Target, the ferric uptake regulation protein from Bacteroidales: MANFIKEHLLKYGIKPSLQRMAVMNYLMQHKTHPTAEEIFNDLYPVIPTLSKTTVYNTLKLFAEHNAILCIQIDDKNARYDADTSSHAHFRCKSCGCIHDLKIEGLETIHIENYGELTVTECHIYYKGYCKNCLEKQANENENNN

Starting design, a 63-residue minibinder: QKIILKLLAALTDEELEEEMEFAAEEYEFAKKTGNKELAKFIEEVFLNYSKEELKEKIRKLRQ

Structure prediction before any mutation:
């Protein structure tokens, strides 16, 4: 419910507003790793007071407060994820779809000289081909033969 | 509009007054820039009501 969205923003030190709650609600309801432009295009018909600038500033504020992840797996555009738990992301090189992957044992990785650095983020990206795209390629090869 | 009213229902009366003040500012910009759709939206959601009328409408939605 809307109270959950408000409480979530407050948990991360973010003052609630109509537009901020709308963007957070969108991210929690759509696990599609959207770009800022996709978020704006989907929300603007419902919330016409929303501007592209407001969306970008809201996402920046959310990321600065660690309320969302900013994902740089797509070279062209940042993508956003409301799931801030430790996990990896996979991008299909053919269709561009992004998948969440669970990672275990990350805490056991030793990094020499780590104690001289203050680390605030760790991102793990995999790239490859999803099942559907591999099947399409196999079918095209058979037809060509 | 339904999702907007649900979100407004989570706000306190003080927070709702802040949203109404922001809406009034956005309305003035919408009129200056000729954005008739935005101006109509702001009127329908916020400005067609007094502060007390909007608070009462939102209180009923919290039920």
């Amino acid at each position: 419910m809307a109270n959950f969205i408000k409480e979530h923003l407050l948990k991360y030190g973010i003052k609630p507003s109509l537009q901020r709650m709308a963007v957070m609600n969108y991210l929690m309801q759509h696990k599609t790793h959207p770009t800022a432009e996709e978020i704006f295009n989907d929300l603007y018909p419902v919330i016409p007071t929303l501007s592209k600038t407001t969306v970008y500033n809201t996402l920046k504020l959310f990321a600065e407060h660690n309320a969302i992840l900013c994902i740089q797996i797509d070279d062209k555009n940042a993508r956003y994820d409301a799931d801030t738990s430790s996990h990896a992301h996979f991008r299909c090189k053919s269709c561009g779809c992004i998948h969440d992957l669970k990672i275990e044992g990350l805490e056991t990785i030793h990094i020499e000289n780590y104690g001289e650095l203050t680390v605030t983020e760790c991102h793990i990206y995999y790239k490859g081909y999803c099942k559907n795209c591999l099947e399409k390629q196999a079918n095209e090869n058979e037809n060509n033969n | 509009q339904k999702i907007i009213l649900k979100l407004l229902a989570a706000l306190t009366d003080e927070e709702l007054e802040e949203e109404m003040e922001f809406a009034a500012e956005e309305y003035e910009f919408a009129k200056k820039t000729g954005n008739k759709e935005l101006a109509k939206f702001i009127e329908e959601v916020f400005l067609n009501y007094s502060k007390e009328e909007l608070k009462e409408k939102i209180r009923k939605l919290r039920q």

The site centered on target L18, M21 and A22, a nonpolar helical patch flanked by K6 and K15 and by a loop carrying I47, P48 and T49. The binder met it with its first three helices. Every structure and binding outcome described here was computed, and none was measured.

Step 1. When L11A and E18Q were introduced into the starting design, predicted binding declined. Binder L11, in the loop after helix 1, had rested against target M21, and binder E18 had formed a salt bridge with target K15. The variant could not be placed reliably on the target, so its contacts were unknown. Alanine's shorter reach and glutamine's lack of charge were both plausible causes.

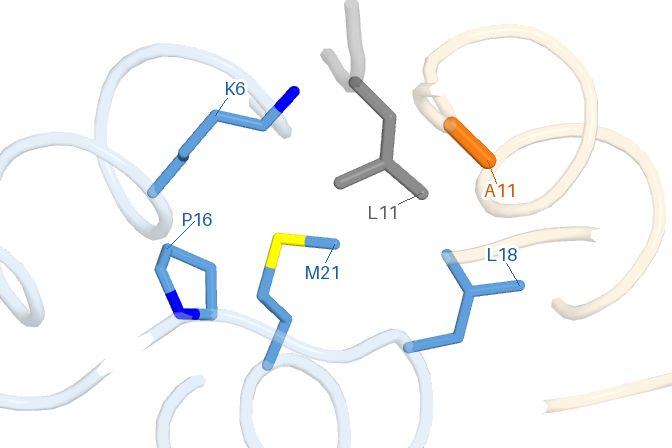
L11A near target K6, P16, L18 and M21, with the old side chain gray, the new one orange and target residues blue. In every panel, a dashed line is a polar contact in that particular model; the description keeps to bonds found in a majority of the models.

Step 2. Predicted binding by the L11K, E15L, E18R variant trailed that of the starting design by a wide margin, and no dependable complex emerged. E15 and E18 on binder helix 2 had paired with target K6 and K15, respectively. Removing both acids while adding positive charge at positions 11 and 18 probably turned attraction to those lysines into repulsion.

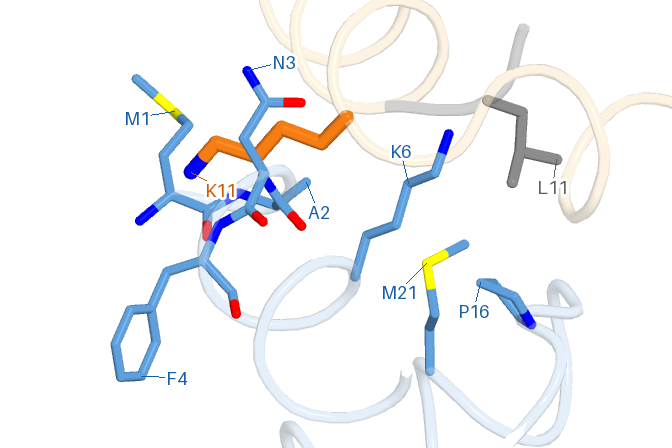
L11K, overlaid on the earlier design's pose, with nearby target residues including K6, P16 and M21.

Step 3. The sequence containing L7A and F22N was predicted to bind far more loosely. L7 on binder helix 1 had nestled among target L18, M21 and A22, whereas binder F22 only grazed target Q19. Loss of the central leucine seemed the likelier cause, though the replacements were not separated and the variant's position was uncertain.

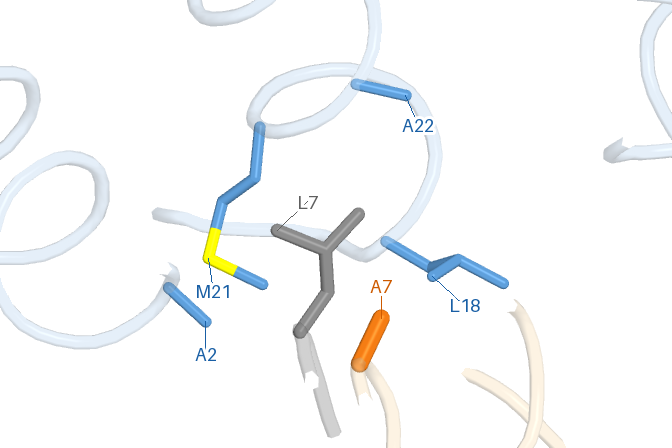
L7A beside target A2, L18, M21 and A22.

Step 4. The L8F, L38N variant showed reduced binding in the prediction and had no clear placement. Binder L8 had touched target L18, and L38 on binder helix 3 had covered target P48 and T49. Phenylalanine may have crowded the first spot, or polar asparagine may have been a poor partner for the proline ring.

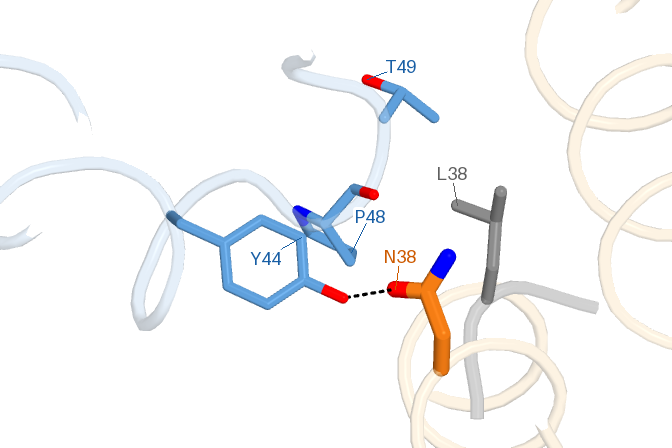
L38N beside target Y44, P48 and T49.

Step 5. For E15D, L38Y and F41L, the computed binding outlook was negative. Aspartate kept the charge that had paired with target K6 but shortened its reach, while the other replacements reshaped the helix 3 surface that had lain on target P48 and T49. Without a trustworthy complex, the cause remained open.

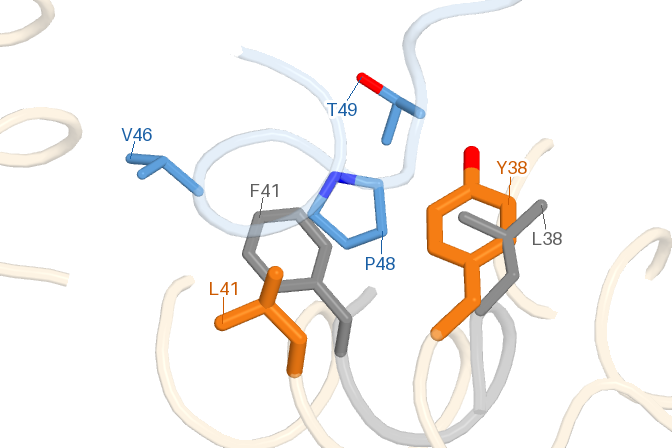
F41L and L38Y near target V46, P48 and T49.

Step 6. A10V with L11T was unfavorable for predicted binding and left the binder's position unresolved. Binder A10 had fitted against target A2, N3 and K6, with a backbone hydrogen bond to that lysine. Branched valine may have been too bulky there, and threonine offered less nonpolar surface than leucine for target M21.

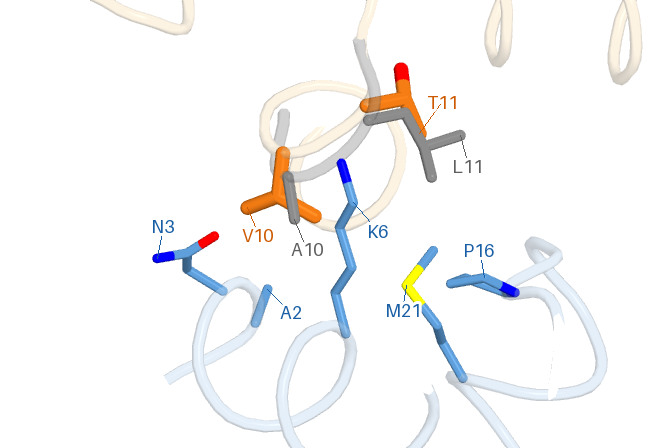
A10V and L11T with target A2, N3, K6, P16 and M21.

Step 7. When A10R and E19Q were introduced, modelled binding fell sharply, and no reliable interface remained. Binder E19 had lain against target S17 and L18 and hydrogen-bonded to the L18 backbone, a role a neutral amide might fill less well. Arginine at position 10 would also have brought bulk and like charge close to target K6.

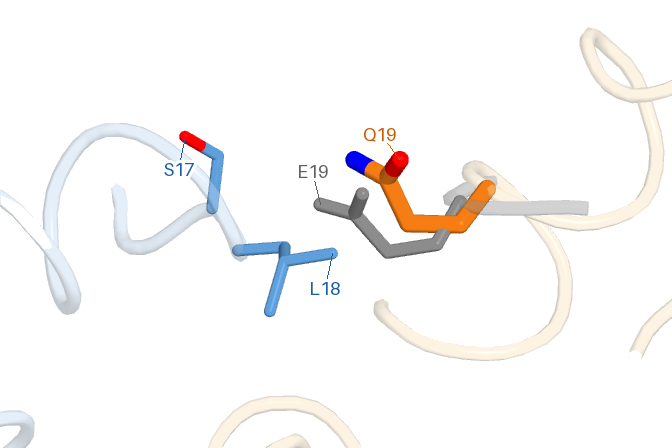
E19Q, overlaid on the earlier design's pose, beside target S17 and L18.

Step 8. Computed binding by the E15F, F41T, I42L variant fell short of the starting design's. Phenylalanine could not form the salt bridge to target K6, and threonine removed the ring that had covered target P48 and T49. Binder I42 had also touched T49. The new contacts could not be established, and no single replacement could be blamed.

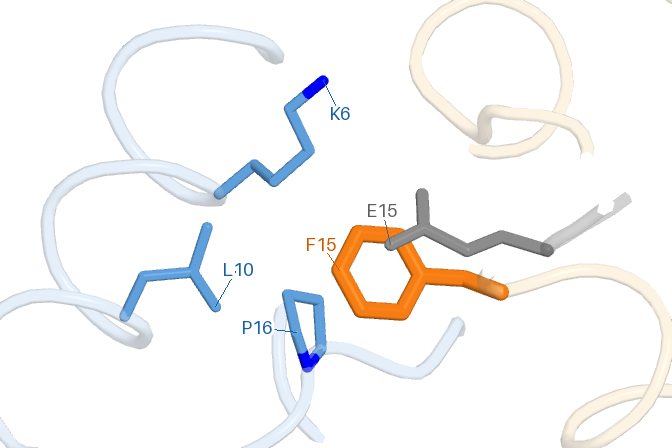
E15F near target K6, L10 and P16.

Step 9. The sequence containing L11W, L38H and I42H was expected to bind more loosely, and its placement was doubtful. Tryptophan may have been too large for the leucine's place beside target M21. The histidines put more polar side chains where aliphatic ones had met target P48 and T49.

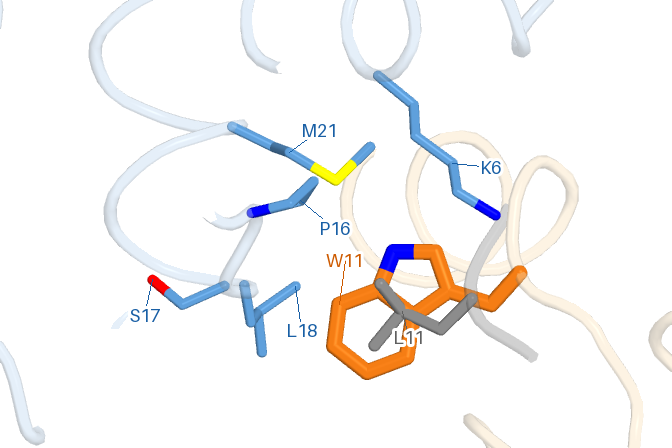
L11W among target K6, P16, S17, L18 and M21.

Step 10. The I3H, E15D variant showed reduced predicted binding, with no settled arrangement on the target. Binder I3 had only brushed target N25 and V46. As in step 5, aspartate may have been too short to pair well with target K6, although E15D was not tested alone.

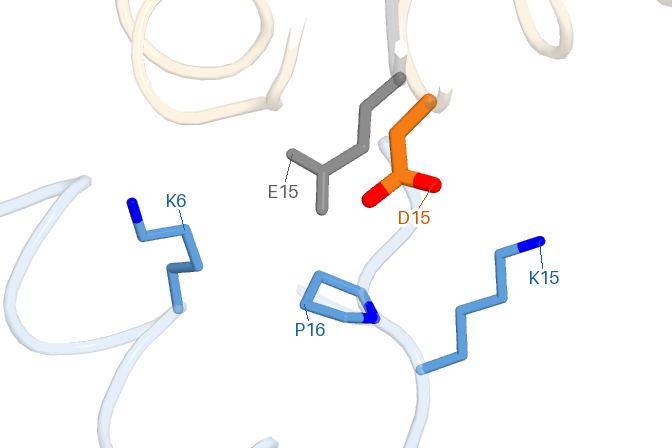
E15D near target K6, K15 and P16.

Step 11. For K6Y and F41W, the computed binding outlook was positive, and this variant replaced the start as the best design so far. Binder Y6, like the lysine before it, only skimmed target A2. Binder W41 kept the contact with target P48 and T49, and binder I4 gained one with target V46. The broader indole may have fitted the target loop better, but its contribution could not be separated from the tyrosine's.

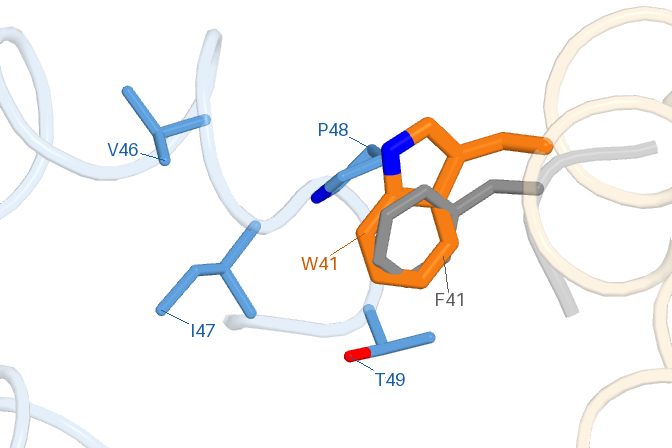
F41W beside target V46, I47, P48 and T49.

Step 12. L11V with E26L was strongly unfavorable for predicted binding relative to the new best design, and gave no credible complex. Valine may have fallen short of target M21. E26 on binder helix 2 had leaned on target T49, whose hydroxyl might suit a polar neighbor better than leucine.

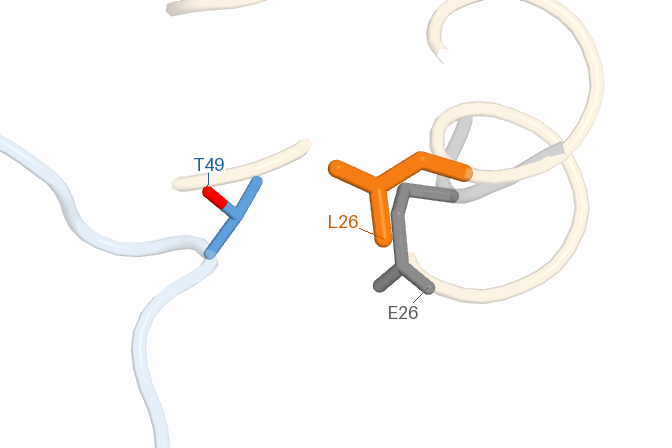
E26L, overlaid on the earlier design's pose, beside target T49.

Step 13. When L8W and E15S were introduced into the best design so far, predicted binding declined steeply and the binder's position became uncertain. Serine gave up the salt bridge with target K6. As in step 4, an aromatic ring at binder position 8 may have been too bulky beside target L18.

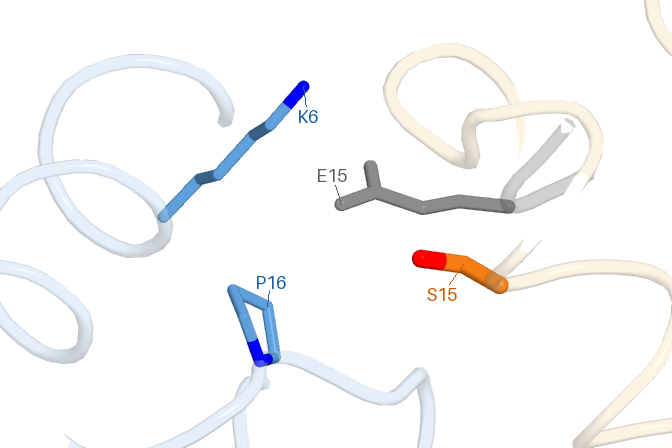
E15S near target K6 and P16.

Step 14. Predicted binding by the E37F, I42L variant surpassed that of the best design so far, and both replacements were kept. Binder E37 had made no consistent contact, whereas F37 lay against target P48, as aromatic rings often do with proline. Binder L42 touched target T49 more lightly than isoleucine had. Elsewhere, binder F22 reached target T49, binder W41 gained a hydrogen bond to the target V46 backbone, and binder A10 lost contact with target N3. Better coverage of the target loop was a plausible explanation for the pair's gain.

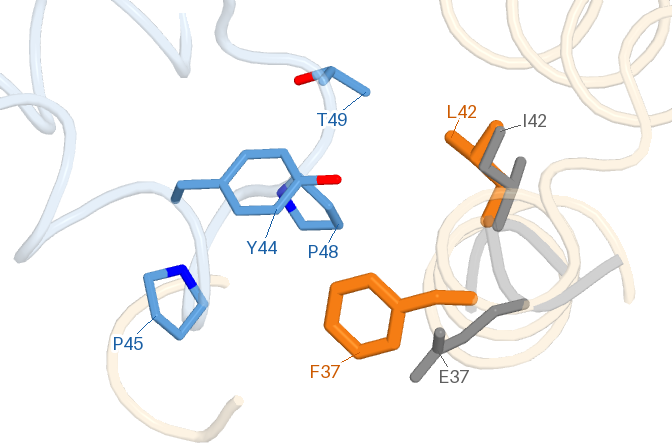
E37F and I42L with target Y44, P45, P48 and T49.

Step 15. The sequence containing L7R, F37Y and L42V was computed to bind much more loosely and could not be positioned with any certainty. Arginine put a charge where leucine had met nonpolar target L18, M21 and A22. That probably mattered more than the added hydroxyl near target P48 or the smaller side chain near T49.

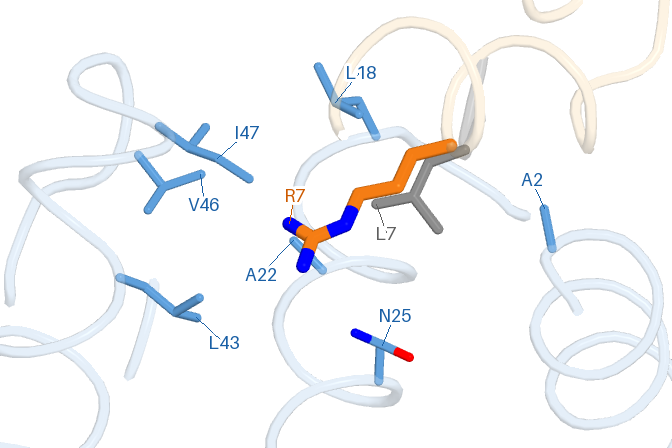
L7R, overlaid on the earlier design's pose, with target residues including L18, A22, N25 and I47.

Step 16. The I4F, T12L variant showed greatly reduced binding in the prediction. Binder I4 had sat among target L18, V46 and I47, while T12 in the binder loop made only glancing contact with target K6. A rigid ring may have overfilled position 4, though no reliable complex was available to confirm it.

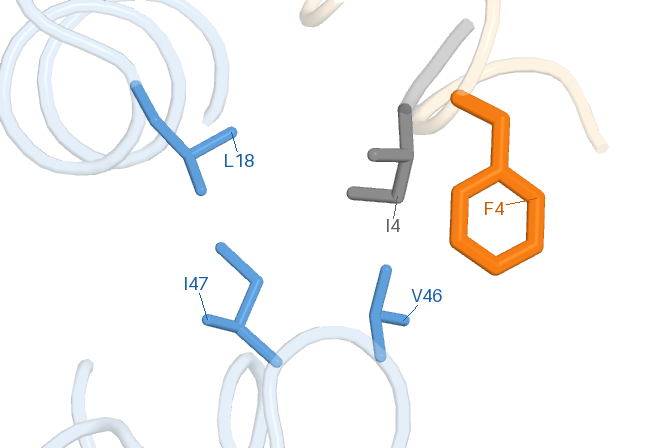
I4F beside target L18, V46 and I47.

Step 17. For I3L, I4A and R62N, the predicted binding outlook was positive, and all three were carried forward. Binder A4 retained contact with target L18 but gave up V46 and I47. Binder L3 settled against target I47, whereas I3 had only grazed N25 and V46. Binder L7, A10 and F37 gained contacts with target N25, N3 and Y44, respectively, suggesting that a smaller residue 4 let the binder sit closer. Position 62, on helix 4, had no lasting contact before or after, and no replacement was isolated.

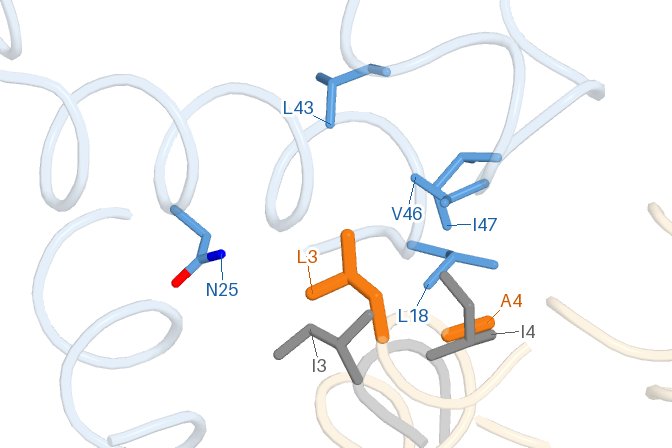
I4A and I3L with target L18, N25, L43, V46 and I47.

Step 18. K2R, E17Q and E21D together had essentially no effect on predicted binding and were not kept. None of these binder positions engaged the target consistently with either side chain, which probably explained the tolerance.

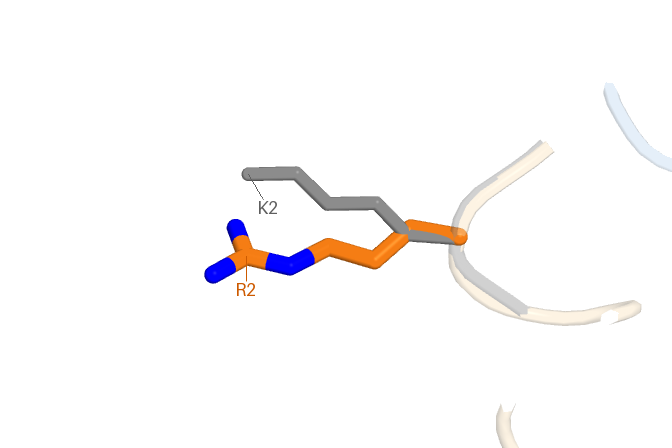
K2R, with no target residue close enough to be drawn.

Step 19. When Q1S and L5Y were introduced, predicted binding held about steady, and the best design so far was retained. Binder S1 lost the faint contact that Q1 had made with target V46, apparently at little cost. Neither leucine nor tyrosine at position 5 made a persistent contact.

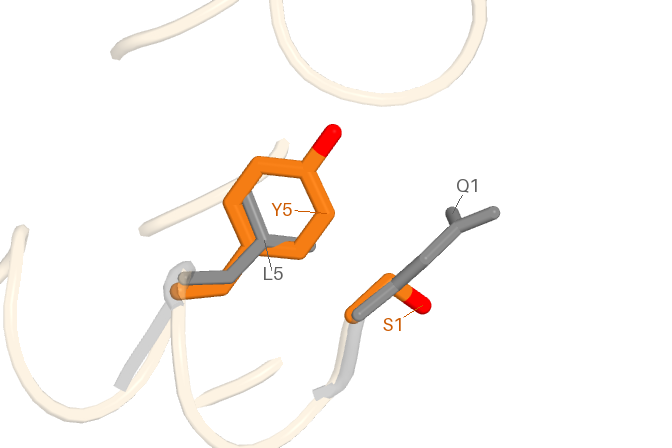
Q1S and L5Y, with no target residue near enough to be shown.

The best design overall came from step 17: QKLALYLLAALTDEELEEEMEFAAEEYEFAKKTGNKFLAKWLEEVFLNYSKEELKEKIRKLNQ

It carried I3L, I4A, K6Y, E37F, F41W, I42L and R62N and was predicted to bind far better than the start, with a confidently modelled interface. In that complex, binder Y6 lay against target M1 and A2 and hydrogen-bonded to the A2 backbone. Binder F22 met target Q19, and binder F46 joined the cluster around target L18.

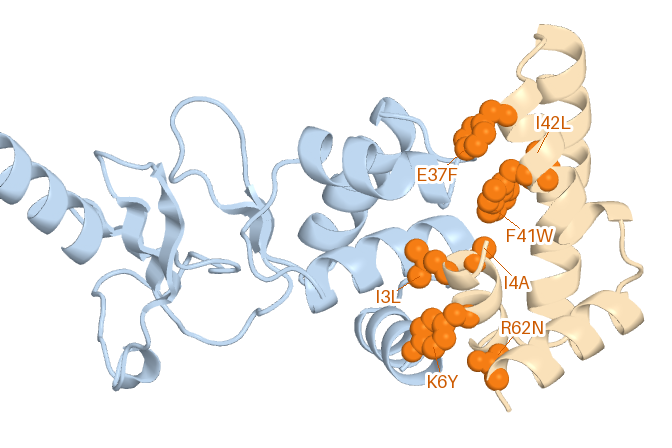
The whole final complex, with the target pale blue, the binder pale orange and side chains that differ from the start as orange spheres.

Because replacements always came in groups, the preferences at single positions were inferred. Over target L18, M21 and A22, the predictions favored leucines at binder positions 7, 8 and 11, small alanines at 4 and 10, and leucine at 3 to reach target I47. They favored glutamates at binder 15 and 18 for target K6 and K15, and at binder 19 for the target L18 backbone. Along target Y44 to T49, they favored a broad, largely nonpolar face of binder F37, L38 and W41, with the tryptophan also supplying a hydrogen bond. They disfavored designs that shrank or charged binder L7, replaced L11, put aromatic rings at 4 or 8, enlarged A10, made position 38 more polar, or shortened or removed the interface acids.